Editing a minibinder against a transposase IS200-like protein

The target is a transposase IS200-like domain-containing protein from Candidatus Raymondbacteria bacterium RIFOXYD12_FULL_49_13: MIHYNIHSFENTKPFLITPLALMCCENLMKCHAEKKIVIHAFCLMPNHLHLCVDGVFEKTKSVVDRWKSFTTHESWKHGWKGKLWQERYLPKEINSEKGESEVMEYVLWNPERAGLVSIWKEWPYWAEPPYGKIGWRKTGEAVSGLAPIETKT

The starting design is an 80-residue minibinder: MSNKERFREALAAAGLDDQEVDDIIVIYFADDDAVDDEEIDRFAEEIADFVDNERVREILRAMAEGEISFREALRRLREQ

Structure prediction before any mutation:
């Protein structure tokens, strides 16, 4: 398993803008659904992304780099200006079953640990795509991939 | 006290917040055998010697944010 910690440019908080945060999350789900990358779990915080993926470093990094570029361009449609993401980031390879479990738990609990919510599942911007668990979608909602986003801009 | 706990205390004393410390500890020690215990001890001592040092804090934050590896962080600290 590979963990990515990807910060916003200058640790700004672009993901407090609901349509921008949802665009980033929905595009990650699309990358997983199209089998460009196998995503185990992610959590989008106000100023960074924790992303756990399966695969080899070069292939997964290439997909993540393209996702960063695409979401930067799309962010301008939601009122963001300039760079969205910090340029440099290093993935961490996790090889033990215990380590993979602990890192995924840490990723999902991050909003609760940061005091953003009382219970981590109340945070909208998380997913476990292989299990169909999506924080901004209720259980039993449509399974057509990307759910309709009823956001007001 | 374990090397992991000693390292956590050193990071906190250097001025990292709880999330930055947790990013380093949980991710870096995910595979417990990935880092030499002697290297951890030396890293913790080097951090402790430079409490409230802005350059040390910048190096540690770069590691917590995933910009550099533990070995690169250690290399930069040794260049002090």
């Amino acid at each position: 398993m590979i963990h990515y910690n990807i910060h916003s440019f200058e640790n700004t908080k672009p993901f407090l803008i609901t349509p921008l945060a949802l665009m980033c999350c929905e595009n990650l789900m699309k990358c997983h659904a199209e089998k460009k990358i196998v995503i185990h779990a992610f959590c989008l915080m106000p100023n960074h992304l924790h992303l756990c993926v399966d695969g080899v470093f070069e292939k997964t990094k290439s997909v993540v780099d393209r996702w960063k570029s695409f979401t930067t361009h799309e962010s301008w449609k939601h009122g963001w200006k300039g760079k969205l993401w910090q340029e440099r980031y290093l993935p961490k390879e996790i090889n033990s079953e215990k380590g993979e479990s602990e890192v995924m738990e840490y990723v999902l609990w991050n909003p609760e640990r940061a005091g953003l919510v009382s219970i981590w599942k109340e945070w909208p911007y998380w997913a476990e795509p292989p299990y169909g668990k999506i924080g901004w979608r209720k259980t039993g909602e449509a399974v057509s991939g990307l759910a309709p986003i009823e956001t007001k801009t | 006290m374990s090397n992991k706990e000693r390292f956590r205390e050193a990071l906190a004393a250097a001025g990292l917040d709880d999330q930055e410390v947790d990013d380093i500890i949980v991710i870096y020690f995910a595979d417990d055998d990935a880092v030499d215990d002697e290297e951890i001890d030396r890293f913790a001592e080097e951090i402790a010697d430079f409490v409230d040092n802005e350059r040390v804090r910048e190096i540690l934050r770069a590691m917590a944010e995933g910009e550099i590896s533990f070995r690169e962080a250690l290399r930069r600290l040794r260049e002090q």

The site spans the target's strands and an adjoining helix. From the binder's second helix, Asp22, Asp23 and Val26 gather around target Tyr106, while Ile27 rests on target His3 and Lys92. In the following loop, binder Asp31 hydrogen-bonds to target Asn95 and Ser96. Binder residues 64 to 67 reach target Asn5, His7, Asn11, Gln86 and Leu90.

Every structure and binding outcome here comes from computation, and none from a laboratory measurement. Each variant carries a pair of binder edits and is compared with the parent sequence, the best design so far.

1. What does Ile27→Asn + Asp31→Thr do? Result: Predicted affinity decreases. The variant has no reliable placement, so any explanation is an inference from the parent's contacts. Asparagine puts a polar amide where isoleucine lies against target His3 and Lys92, and threonine removes the carboxylate beside target Asn95 and Ser96.

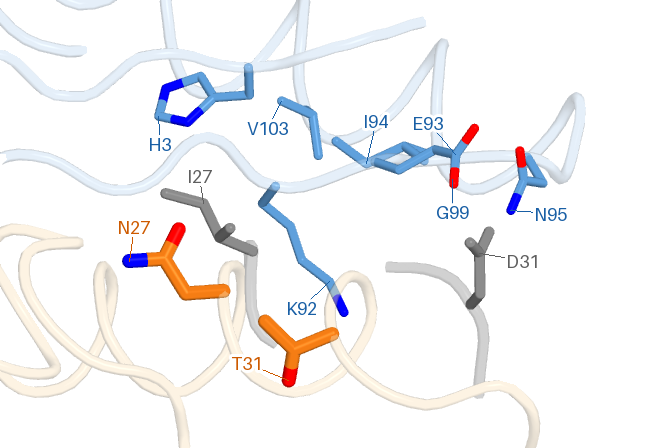
Ile27→Asn + Asp31→Thr overlaid on the parent's pose near target His3, Lys92 and Asn95, with old side chains gray, new ones orange and target residues blue. These views use one predicted model apiece and draw its polar contacts as dashes; the text counts only contacts that most of the models share.

2. How does Ile27→Gly + Ala30→Asp fare? Result: The calculation disfavors it and leaves its position uncertain. Glycine has no side chain to offer target His3, and aspartate may be costly to bury where binder Ala30 meets target Ile94 and Gly99.

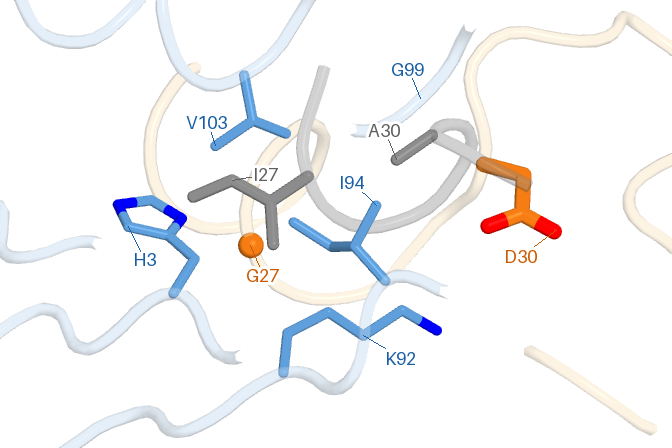
Ile27→Gly + Ala30→Asp with target His3, Lys92, Ile94 and Gly99.

3. What about Asp23→Ser + Ile27→Ala? Result: It comes out behind in the prediction, without a dependable bound structure. Both side chains shrink. Serine may not reproduce the aspartate's hydrogen bonding to target Tyr106, and alanine probably covers less of the target's strands than isoleucine.

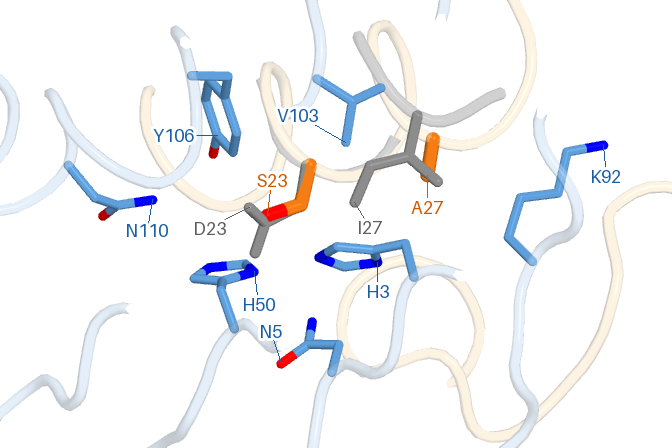
Asp23→Ser + Ile27→Ala overlaid on the parent's pose near target His3, Lys92 and Tyr106.

4. What follows from Asp22→Glu + Asp23→Pro? Result: Predicted affinity decreases, and no clear docking emerges. Both aspartates lie against target Tyr106 in the parent. Glutamate keeps the charge with a longer reach, while proline loses the side-chain hydrogen bond and may distort the binder's helix.

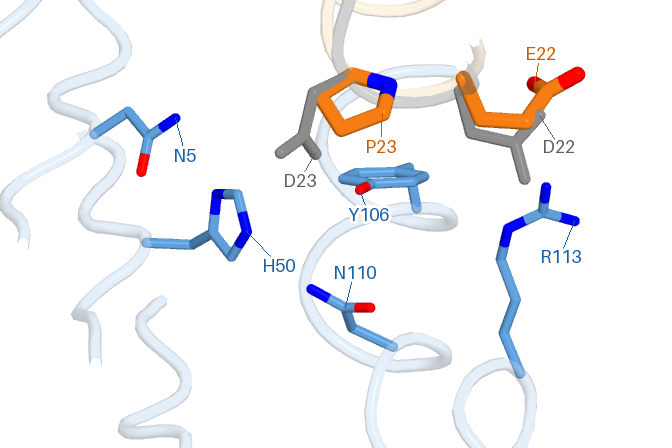
Asp22→Glu + Asp23→Pro with target His50, Tyr106 and Asn110.

5. How does Asp22→Ile + Ile27→Tyr compare? Result: This pair is disfavored by the calculation. Its contacts are uncertain. Isoleucine could in principle suit the ring of target Tyr106, but the new tyrosine may be too bulky beside target His3 and Lys92.

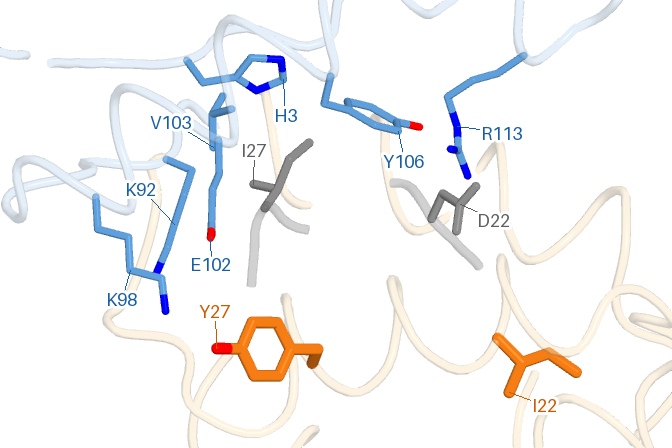
Asp22→Ile + Ile27→Tyr overlaid on the parent's pose near target His3, Lys92 and Tyr106.

6. What happens with Asp31→Leu + Glu65→His? Result: The variant falls behind in the prediction and cannot be placed reliably. A leucine side chain cannot hydrogen-bond to target Asn95 or Ser96, and histidine, in the binder's fourth helix, may lose the glutamate's bond to target Asn11.

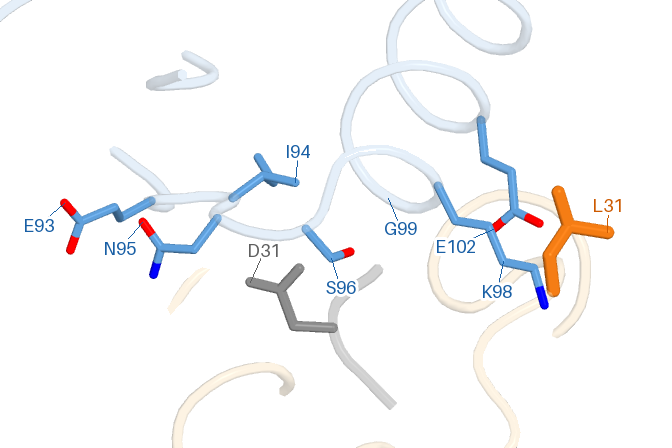
Asp31→Leu overlaid on the parent's pose near target Ile94, Asn95 and Ser96.

7. What does Gln19→Glu + Phe43→Gln do? Result: Predicted affinity increases, and this becomes the parent sequence. In the binder's third helix, Phe43 has no lasting target contact, whereas the amide of Gln43 hydrogen-bonds to target Lys92. Binder residue 19 only grazes target His48, Tyr106 and Asn110 in either form. Elsewhere, binder Asp23 bonds to target Asn5, binder Tyr28 meets target Lys92, and binder Asp33 forms a salt bridge with target Lys98, while binder Ala64 and Glu65 lose contacts. Better pairing with the lysines may explain the gain, though neither edit is tested alone.

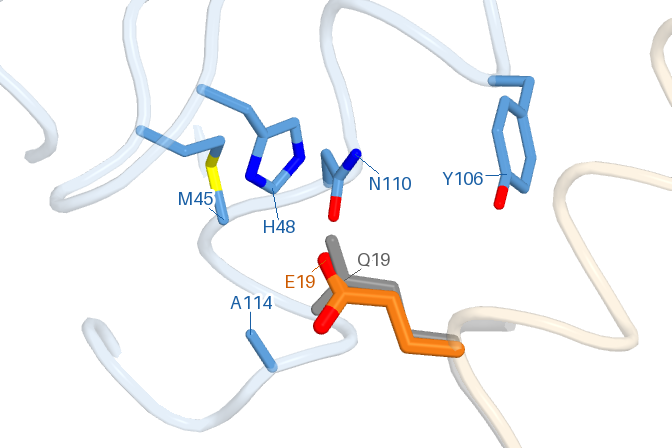
Gln19→Glu with target His48, Tyr106 and Asn110.

8. How does Asp22→Ile + Phe50→His fare? Result: It comes out far behind in the prediction, with no trustworthy placement. Both the charge beside target Tyr106 and a hydrophobic ring in the binder's third helix are replaced. That ring only brushes target Asn5 and Leu90, so the contacts do not explain the size of the drop.

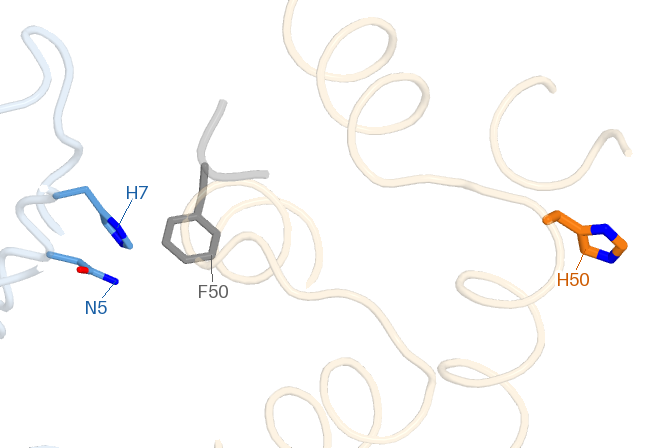
Phe50→His overlaid on the parent's pose near target Asn5 and His7.

9. What about Glu19→Asp + Asp31→Asn? Result: Predicted affinity decreases sharply, and the binding geometry is unresolved. Binder residue 19 is peripheral and simply shortens. Asparagine keeps the aspartate's shape but loses its charge, which may weaken hydrogen bonding to the backbone of target Asn95 and Ser96.

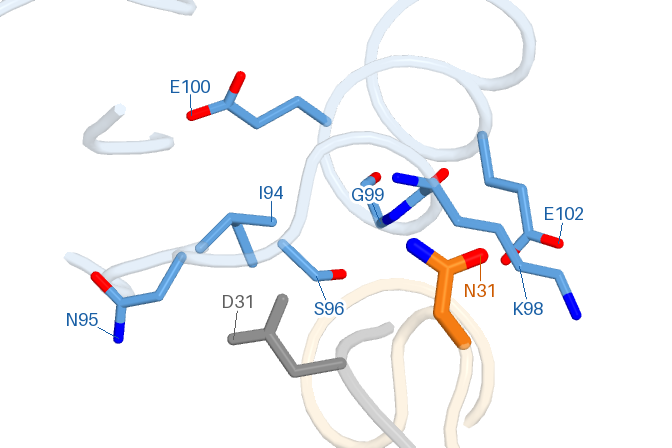
Asp31→Asn overlaid on the parent's pose near target Asn95, Ser96 and Lys98.

10. What follows from Glu19→Tyr + Asp23→Phe? Result: The calculation strongly disfavors it and finds no convincing arrangement. Two acids become large aromatics. The phenylalanine ring cannot replace the aspartate's hydrogen bonds to target Asn5 and Tyr106, and crowding may add to the cost.

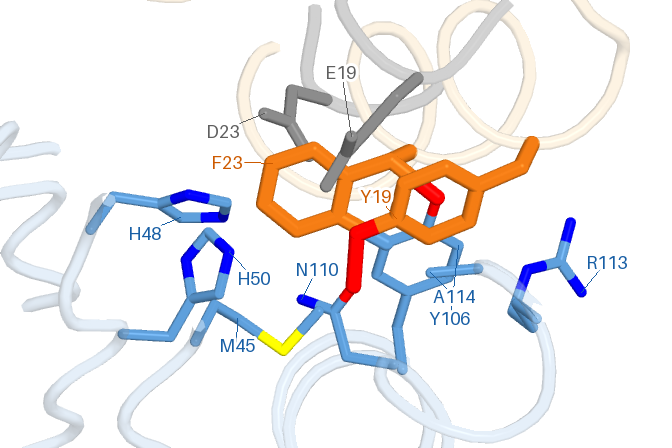
Glu19→Tyr + Asp23→Phe with target His48, His50 and Tyr106.

11. How does Asp22→Glu + Val26→Trp compare? Result: It comes out behind in the prediction. Both original residues lean on target Tyr106, and the new contacts cannot be assigned. Tryptophan may simply be too large for the space valine fills.

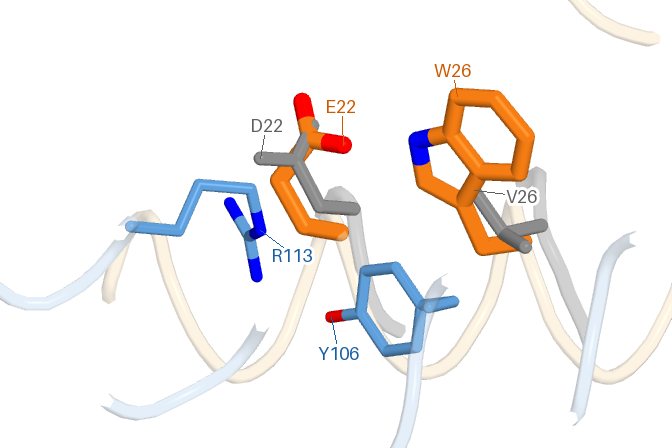
Asp22→Glu + Val26→Trp with target Tyr106 and Arg113.

12. What happens with Ala30→Val + Glu46→Arg? Result: Predicted affinity decreases. Valine keeps target Gly99 but exchanges target Ile94 for Glu102 and Val103. The charge reversal in the binder's third helix removes a salt bridge to target Lys92. Binder Asp31 also loses part of its hold on target residues 94 to 96. These losses apparently outweigh new contacts from binder Tyr28 to target Leu90, Pro91 and Lys92.

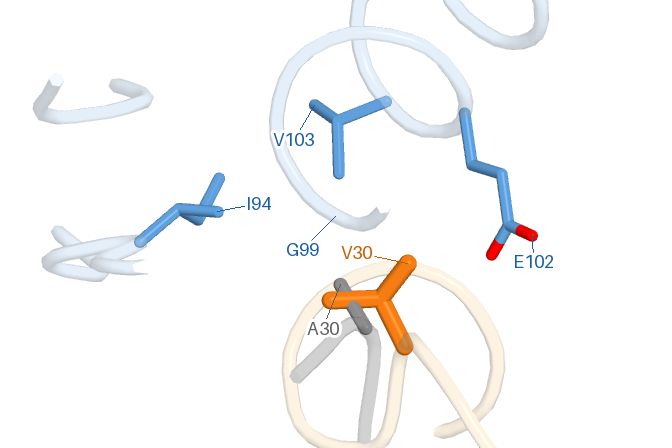
Ala30→Val with target Ile94, Gly99, Glu102 and Val103.

13. What does Gln43→Phe + Asp52→Glu do? Result: The variant is disfavored by the calculation, and its placement is doubtful. Restoring phenylalanine removes the amide that bonds to target Lys92, a plausible cost. Binder Asp52, in a loop, has no persistent contact to lose.

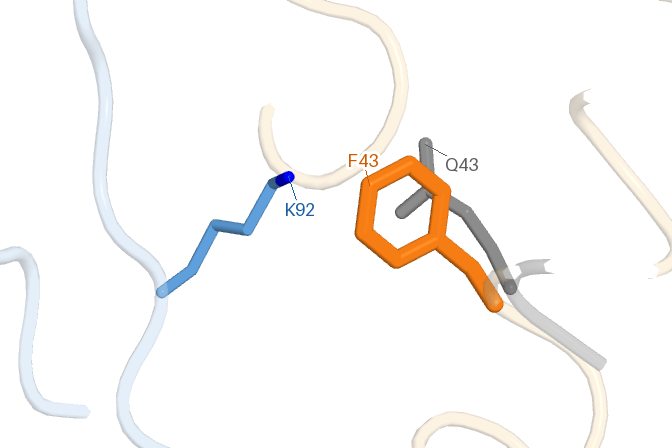
Gln43→Phe with target Lys92.

14. How does Val26→Thr + Ile27→Leu fare? Result: Predicted affinity decreases steeply, with no reliable complex to inspect. Both parent residues touch target Tyr106, and the isoleucine also meets target His3 and Lys92. The edits preserve size, suggesting that this patch is sensitive to added polarity, altered branching or both.

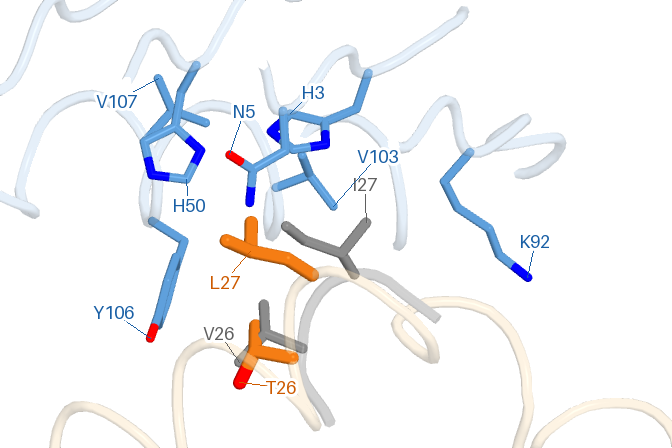
Val26→Thr + Ile27→Leu with target His3, Val103 and Tyr106.

15. What about Tyr28→Gln + Asp52→Glu? Result: It comes out far ahead in the prediction and becomes the parent sequence. In the binder's second helix, Gln28 keeps the tyrosine's contact with target Lys92, adds a backbone hydrogen bond to it and lies against target Leu90. The longer binder Glu52 reaches target Gln86. Binder Asp23 switches from target Asn5 to His50, binder Ile27 from target Lys92 to Val103, and binder Asp22 leaves target Tyr106. Together, the slimmer residue and the longer acid may let the binder seat better.

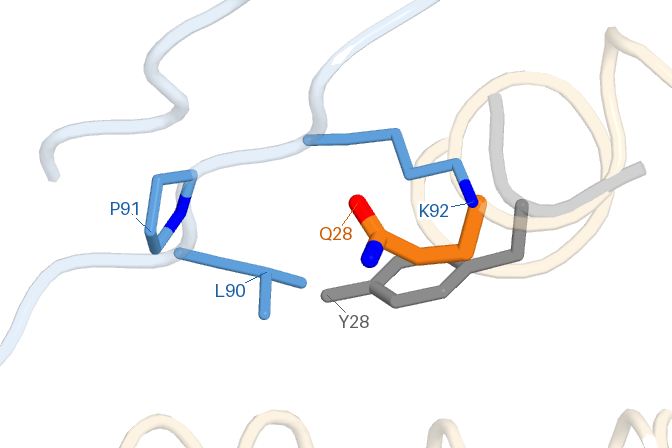
Tyr28→Gln with target Leu90, Pro91 and Lys92.

16. What follows from Asp31→Thr + Ile47→Leu? Result: This pair is heavily disfavored by the calculation. Threonine loses the bonds to target Asn95 and Ser96 and only skims target Gly99, and binder Asp33 parts from target Lys98. Leucine, in the binder's third helix, sits more firmly on target Leu90, and binder Glu39 pairs with target Lys92, but these gains seem unable to offset the released loop.

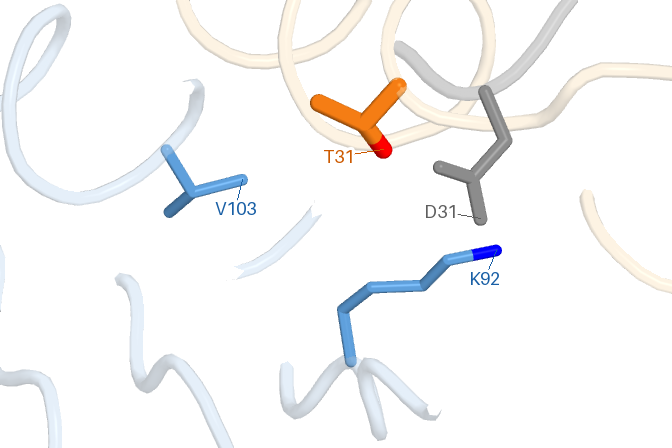
Asp31→Thr near target Lys92 and Val103, with the parent overlaid on the new pose.

17. How does Ile27→Leu + Asp49→Ala compare? Result: It lands far behind in the prediction, its docking uncertain. Binder Asp49 scarcely meets target Arg88, whereas the isoleucine fits against target His3, Val103 and Tyr106. Another large drop with leucine suggests that branching matters, although losing an acid near the arginine could contribute.

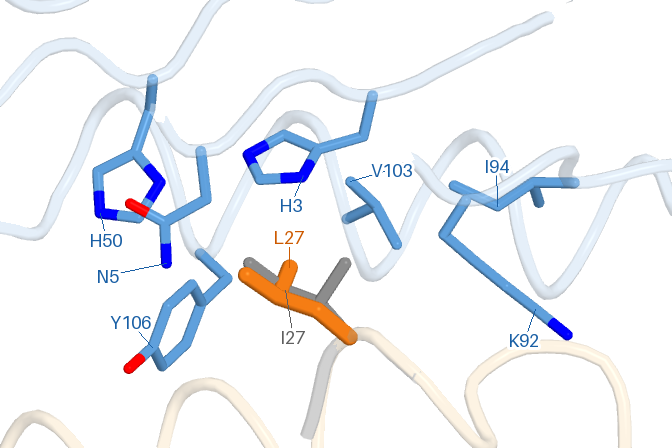
Ile27→Leu with target His3, Val103 and Tyr106.

18. What happens with Gln43→Phe + Glu52→Asn? Result: Predicted affinity decreases greatly. Phenylalanine gives up a faint contact with target Lys92, and the shorter asparagine no longer reaches target Gln86. Binder Asp23 and Ile27 lose target His50 and Val103 respectively, suggesting that the seating seen in variant 15 is partly undone.

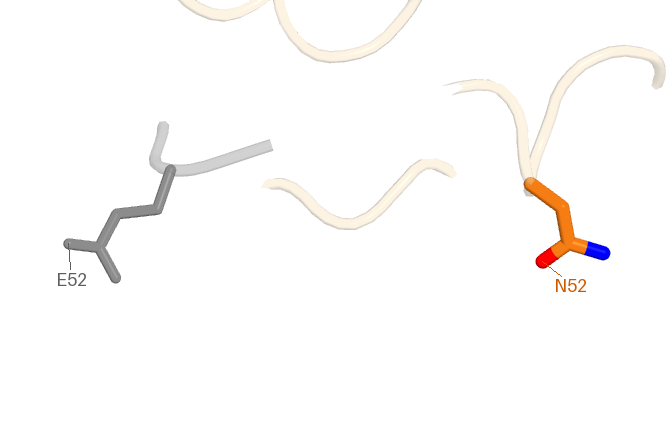
Glu52→Asn with the parent overlaid on the new pose and no target residue near enough to draw.

19. What does Phe50→Val + Arg57→Glu do? Result: The calculation strongly disfavors it. In this parent, binder Phe50 spreads across target Asn5, His7, Tyr89 and Leu90, and its backbone bonds to target Gln86. Valine retains only Leu90. The fourth-helix glutamate removes a positive charge near target Arg88 but finds no stable partner, so lost packing probably outweighs any relief from repulsion.

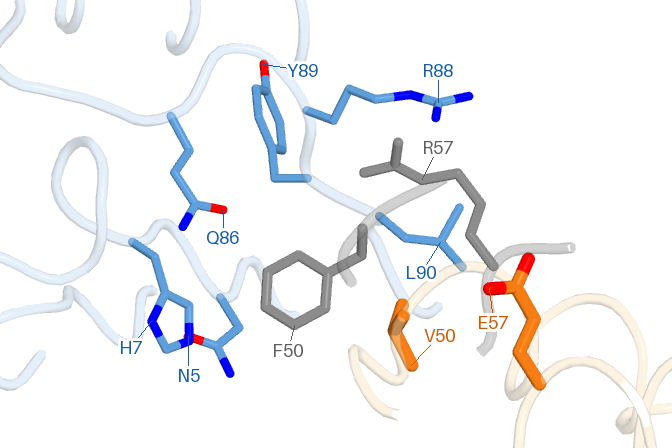
Phe50→Val + Arg57→Glu with target Asn5, His7, Arg88, Tyr89 and Leu90.

The best design is variant 15, which carries Gln19→Glu + Tyr28→Gln + Phe43→Gln + Asp52→Glu and comes out far ahead of the start, with a confidently predicted interface: MSNKERFREALAAAGLDDEEVDDIIVIQFADDDAVDDEEIDRQAEEIADFVENERVREILRAMAEGEISFREALRRLREQ

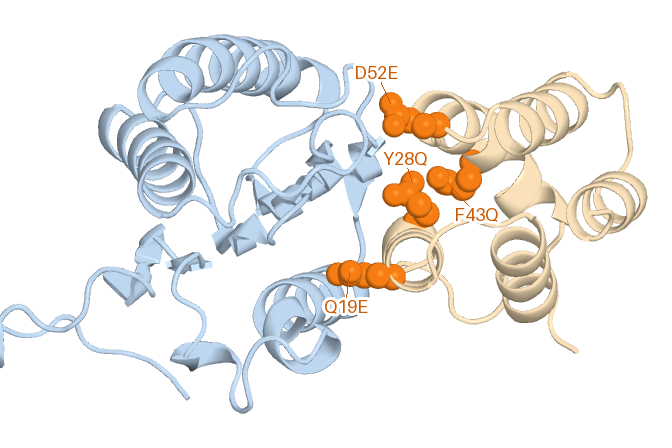
The final complex, with the target pale blue, the binder pale orange and side chains that differ from the start as orange spheres.

What does this target want from a binder? Because the edits come in pairs, preferences at single positions are inferences. The predictions favor a helix with a small acid at position 23, hydrogen-bonding to target His50 and Tyr106, and compact, beta-branched hydrophobic residues nearby: binder Val26 on target Tyr106, and binder Ile27 against target His3, Val103 and Tyr106.

Around that core, they favor an acidic loop, with binder Asp31 holding target Asn95 and Ser96 and binder Asp33 facing target Lys98. On the strands, they favor the broad hydrophobic ring of binder Phe50, along with binder Gln28 and Gln43 near target Lys92 and binder Glu52 reaching target Gln86. They disfavor variants that replace binder Asp23, Ile27, Asp31 or Phe50, even with close relatives at positions 27 and 31, and those that add bulk or polarity at binder positions 26 and 30.